Mutating an antibody Fv against an XkdN-like tail assembly chaperone

Target, an XkdN-like tail assembly chaperone from Paenibacillaceae: MTEVHQETLLRKLLDTEMRPEKKLWMKRFDAEFHIQALDGKTINRIREQASYPTRNGKQVDEEKFGALLIEKACLVPDWTDKALLDAFGPTPTDVIQKRLLAGEIVRLTGDILQLSGFGDEEEAVEEAKN

Starting Fv, with residues numbered sequentially along each chain: VH: EVQLVESGGGVVQPGGSLRLSCAASGFKSRLFIESWIRQAPGKGLEWVSGIYSILGNFYYRDSVKGRFTISRDNSRKTLYLQMNSLRAEDTAVYYCARSKGVSLGGYSLDYWGQGTTVTVSS VL: DIVMTQTPLSLPVTPGEPASISCRSNQDLSLDDELTTLEWYLQKPGQSPRLLIYKASNRFSGVPDRFSGSGAGTDFTLRISRVEAEDVGVYYCMQSAKHPATFGQGTKVDIK

All structures and binding outcomes here were computed, and none was measured.

The first mutant was heavy N57->L/K100->H. N57, in CDR-H2, lay against target Q59 and V60 and hydrogen-bonded to the V60 backbone, while K100, in CDR-H3, only grazed target D120 and E123. Following these mutations, the binder was predicted to bind far less tightly, and the starting design remained the running best. The mutant could not be placed reliably on the target. Leucine has no side-chain group to bond with that backbone, and histidine gives up most of the positive charge near the acidic residues, so either change could have been responsible.

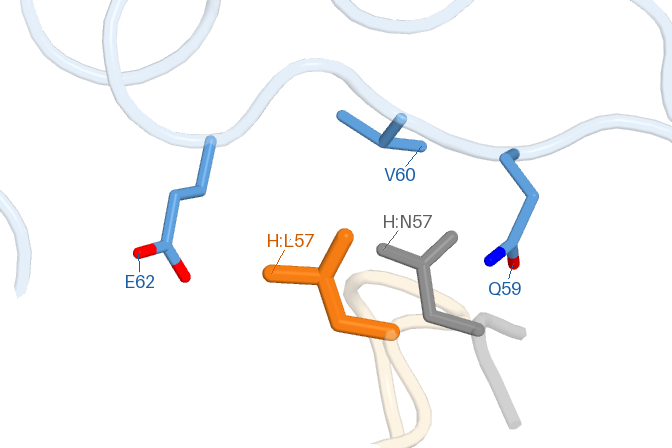
Heavy N57->L beside target Q59, V60 and E62, with the old side chain in gray, the new one in orange and target residues in blue. Only one of the repeated predictions is pictured each time, with dashes for its possible hydrogen bonds; some don't hold up in repeat predictions, and the text doesn't count them.

Next came heavy Y52->R/G105->R. Y52, in CDR-H2, had only marginal contact with target E62, as did G105, in CDR-H3, with target V106. In the model, the pair favored complex formation, and this mutant became the running best. R105 formed a salt bridge with target E62 and packed against V106, whereas R52 found no stable partner. Heavy I54 also settled against target F65, and heavy V102 against L113 and F118, although heavy L31 let go of L113 and heavy F58 of N56 and Q59. Positive charge near E62 plausibly helped, but neither arginine was tested alone.

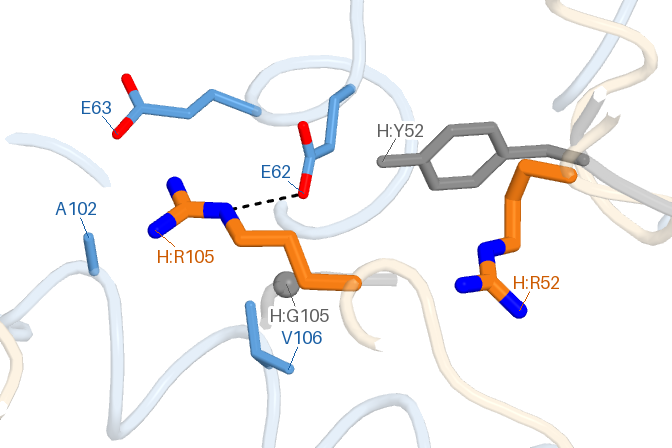
Heavy G105->R and Y52->R with target E62, E63, A102 and V106.

Heavy R30->S/R105->P changed a CDR-H1 arginine that brushed target F118, along with the CDR-H3 arginine that engaged target E62 and V106. With both applied, binding was expected to go down, and they were not kept. No dependable bound structure emerged. Proline cannot form the salt bridge and restricts the loop backbone, which offered a likely explanation, though a cost from S30 could not be excluded.

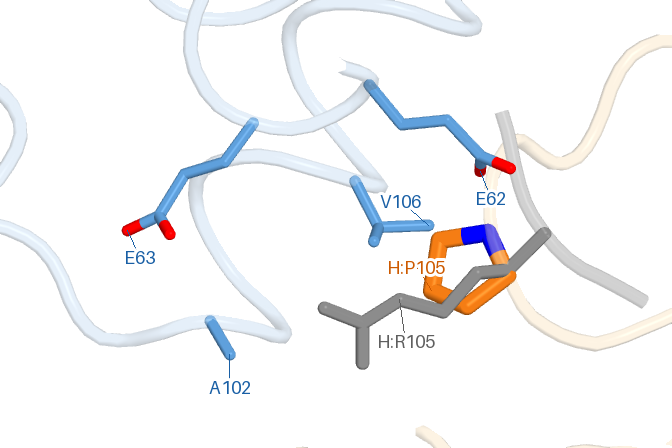
Heavy R105->P with target E62, E63, A102 and V106.

In light D33->M/Y54->K, the CDR-L1 aspartate had no consistent contact with the target, and the framework tyrosine only skimmed target E126 and N130. Introducing the pair decreased the predicted affinity, so the running best stood. Neither new side chain engaged the target. Elsewhere, light E34 lost a salt bridge to target R107, heavy N57 came away from Q59, and heavy V102 from F118. Any harm seemed to be indirect and could not be assigned to one mutation.

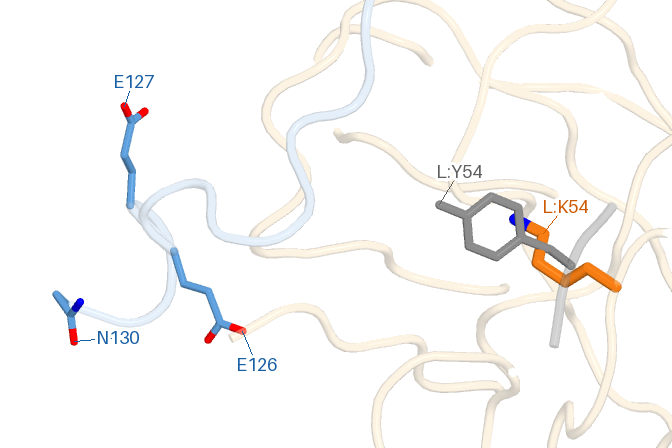
Light Y54->K with target E126, E127 and N130.

Heavy V102->I added a carbon to a CDR-H3 side chain that rested on target L113 and F118. When introduced into this binder, it impaired modelled binding and was set aside. The model gave no trustworthy placement for the mutant, so there were no contacts to explain why such a conservative change fared as it did.

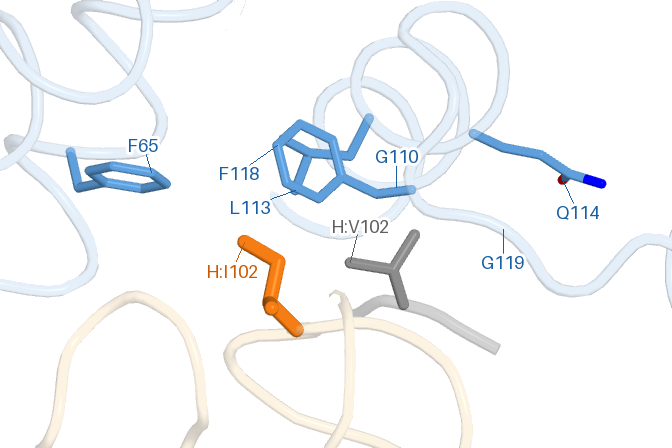
Heavy V102->I, laid onto the earlier design's pose, with target F65, G110, L113, Q114, F118 and G119.

Heavy L104->P replaced a CDR-H3 leucine that packed against target E62, F65 and T109. The computed effect on binding, judged against the running best, was a reduction, and the leucine stayed. The position of the mutant on the target was uncertain. Proline has a shorter reach and no backbone NH, so it may have both underfilled this site and distorted the loop.

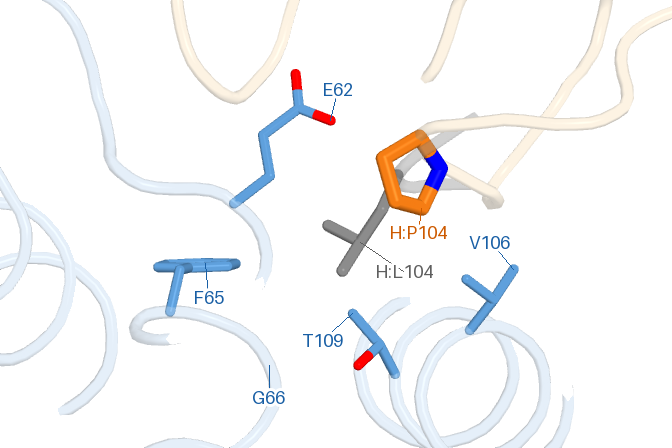
Heavy L104->P with target E62, F65, G66, V106 and T109.

Heavy L55->T altered a CDR-H2 leucine lying against target V60, E62 and F65. Following this mutation, the binder was predicted to bind more tightly, and it became the running best. T55 kept those contacts and added a hydrogen bond to target E62, while heavy N57 slipped off target Q59. Threonine probably suited this mixed surface because its methyl group could pack against nonpolar neighbors while its hydroxyl served a carboxylate that leucine could only sit beside.

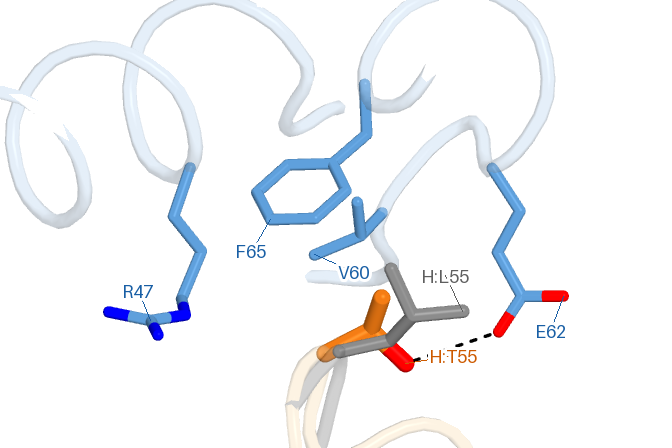
Heavy L55->T with target R47, V60, E62 and F65.

Heavy L104->I exchanged the leucine, by then resting on target F65 and T109, for its isomer. The mutation likely favored complex formation, according to the prediction, and was carried forward. I104 held on to F65 and T109 and also reached target V106. Heavy R52 now formed a salt bridge with target E62, and light L35 packed against target G103. Since size and hydrophobicity were essentially unchanged, the gain probably came from shape, with branching closer to the backbone fitting these helical residues better.

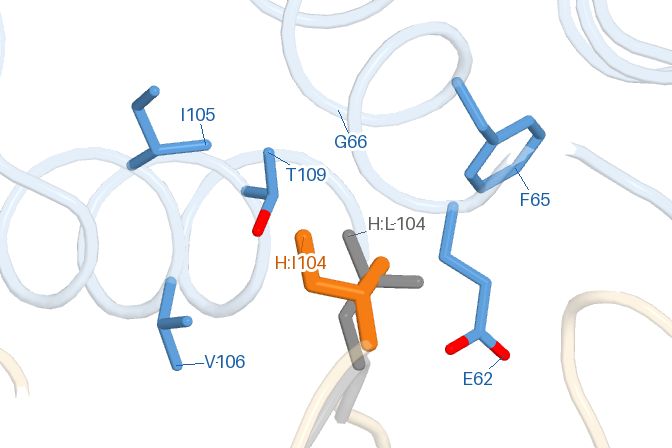
Heavy L104->I with target E62, F65, G66, I105, V106 and T109.

Heavy F32->Y/I104->F combined a change at a CDR-H1 residue that had no lasting target contact with one at the isoleucine seated on target F65, V106 and T109. With the pair applied, binding was expected to go down sharply, and I104 and F32 were retained. The binder shifted on the target, leaving F104 only grazing target E62 and G66, and Y32 unengaged. Heavy S29, R30 and L31 picked up contacts around target F118 and L113, but heavy V102 left F118, and light L31 lost its backbone hydrogen bond to target G103. The phenyl ring may have been too bulky for the site, though this mutant could not separate the two changes.

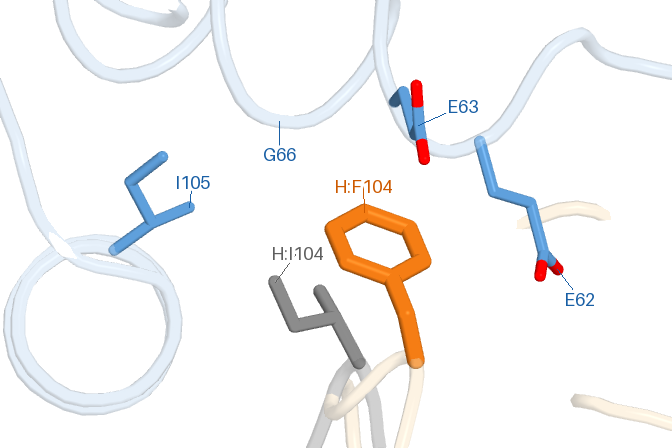
Heavy I104->F, with the old binder laid onto the new pose, beside target E62, E63, G66 and I105.

Heavy F32->Y was then made alone, adding a hydroxyl to the ring that had no regular partner on the target. Introducing it left the predicted affinity about the same, and the running best was unchanged. Y32 just reached target F118 and G119, and heavy D110 no longer sat close to the like-charged target D120, with no evident benefit. This tolerance pointed to I104->F as the main cause of the preceding loss.

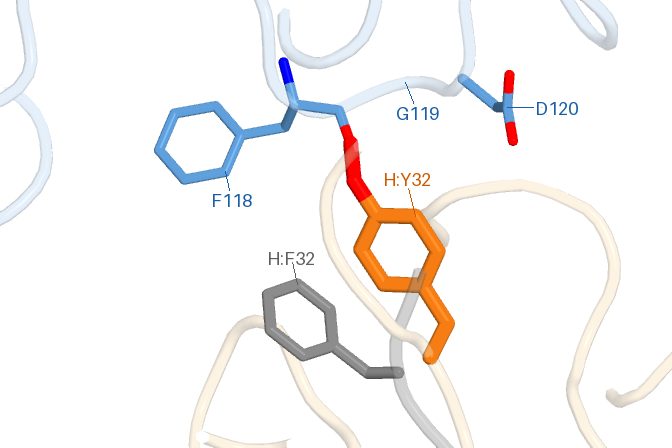
Heavy F32->Y with target F118, G119 and D120.

Heavy V102->I was revisited, now alongside heavy T55 and I104, with the valine still against target L113 and F118. When introduced into this binder, it had little effect on modelled binding and was not adopted. I102 kept the same partners, and heavy D110 again moved away from target D120. The extra carbon brought no gain in either background, but the contacts did not reveal why it had been costly only in the earlier one.

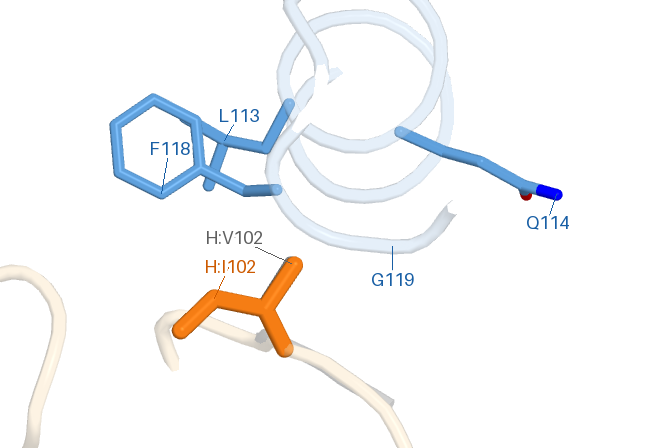
Heavy V102->I with target L113, Q114, F118 and G119.

In heavy S29->F/G101->E, the CDR-H1 serine lightly touched target E121 and E122, and the CDR-H3 glycine made no persistent contact. The predicted effect on binding, relative to the running best, was a large reduction, and both were discarded. Neither new residue held on to the target, and light L31 gained packing against target G103, so the contacts explained little. Possible causes included a hydrophobic ring beside glutamates, added negative charge near an acidic stretch, and lost glycine flexibility.

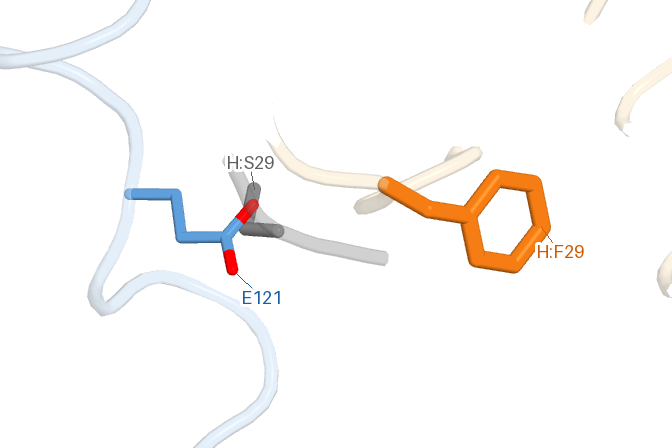
Heavy S29->F, with the old binder laid onto the new pose, beside target E121.

Heavy R98->Y/Y111->K changed both ends of CDR-H3, where R98 formed a salt bridge with target D120 and Y111 had no steady partner. Following these mutations, the binder was predicted to bind less tightly, and the running best was kept. Neither replacement engaged the target, and the binder moved. Heavy R30 gained contact with target F118 and heavy V102 with G110 and Q114, but light L31 and L35 lost their hold on target G103. The missing salt bridge, which K111 did not replace, was a plausible but unisolated cause.

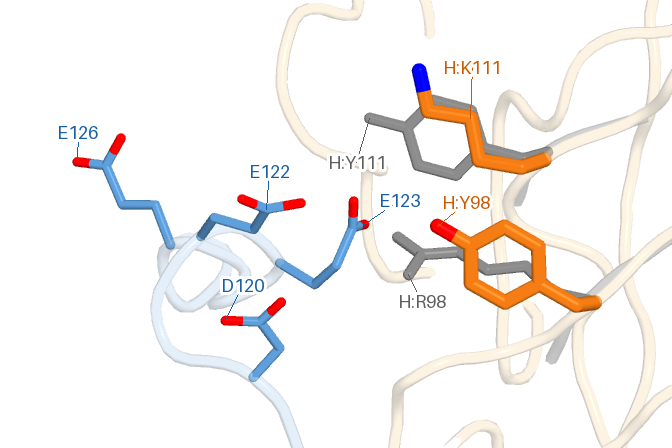
Heavy R98->Y and Y111->K with target D120, E122, E123 and E126.

Heavy Y59->L/G101->K replaced a CDR-H2 tyrosine that hydrogen-bonded to target E62, together with the glycine that stood clear of the target. By the model's estimate, the pair disfavored complex formation, and it was dropped. The binding position shifted, with L59 out of contact and K101 barely reaching target E123. Losing the tyrosine hydroxyl may have mattered. Both mutants at heavy 101 had also fared poorly despite opposite charges, hinting that the loop needed glycine, although each carried a second mutation.

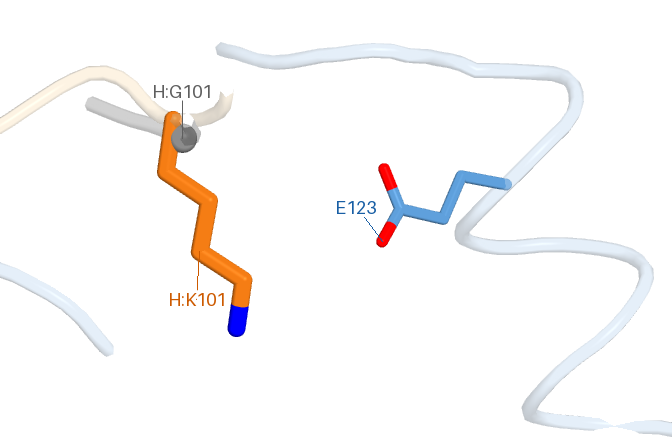
Heavy G101->K with target E123.

Heavy K28->T shortened a CDR-H1 side chain that made glancing contact with target E121 and E122. With it applied, binding was expected to stay roughly flat, so the running best was not replaced. T28 had no stable target contact. The lysine's loose approach to the glutamates had apparently contributed little.

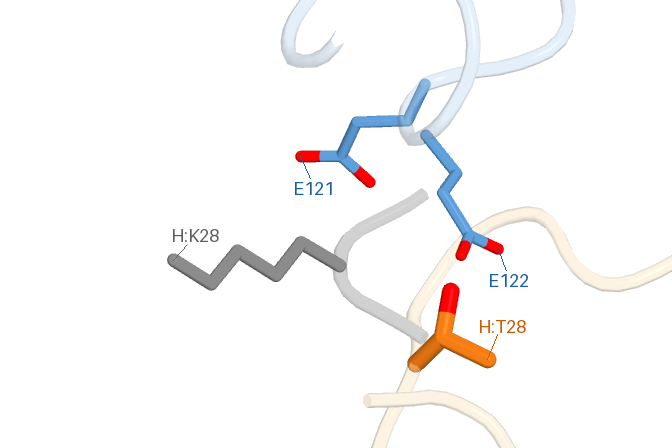
Heavy K28->T with target E121 and E122.

The best design overall carried heavy Y52->R/L55->T/L104->I/G105->R and an unchanged light chain. It was predicted to bind far better than the start, with moderate confidence in the modelled interface.

Its sequence was: VH: EVQLVESGGGVVQPGGSLRLSCAASGFKSRLFIESWIRQAPGKGLEWVSGIRSITGNFYYRDSVKGRFTISRDNSRKTLYLQMNSLRAEDTAVYYCARSKGVSIRGYSLDYWGQGTTVTVSS VL: DIVMTQTPLSLPVTPGEPASISCRSNQDLSLDDELTTLEWYLQKPGQSPRLLIYKASNRFSGVPDRFSGSGAGTDFTLRISRVEAEDVGVYYCMQSAKHPATFGQGTKVDIK

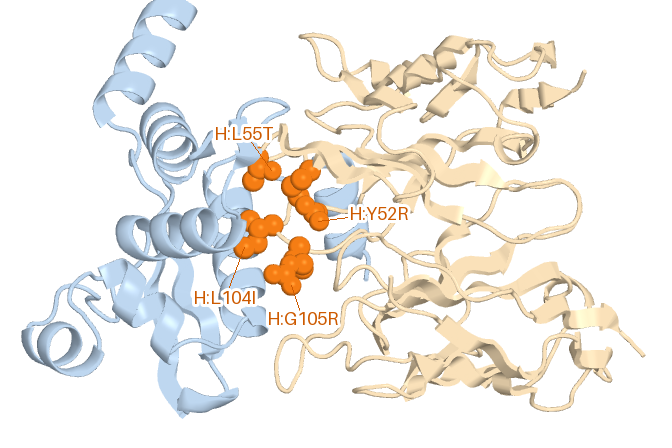
The whole final complex, with the target in pale blue, the binder in pale orange and side chains differing from the start as orange spheres.

Taken together, the predictions favored positive charge and hydrogen-bond donors around target E62, supplied by a salt bridge from heavy R52 and the hydroxyls of heavy T55 and Y59. Heavy R105, which first made that bridge, ended up packing against target V106. On the neighboring nonpolar surface they favored compact, branched side chains: heavy I104 on target F65, V106 and T109, and heavy V102 on L113 and F118, with heavy I54 also covering F65, L113 and F118.

Around this center, the favored design kept heavy N57 bonded to the backbone of target V60 and heavy R98 paired with target D120. Light L31, D32 and L35 gathered around target G103, and light E34 paired with target K27 and R107, though these light residues were never mutated. The predictions argued against proline or an aromatic ring at heavy 104. Less firmly, because the mutations came in pairs, they disfavored proline at heavy 105, charged replacements for heavy G101, and removal of the polar groups at heavy 57, 59 and 98.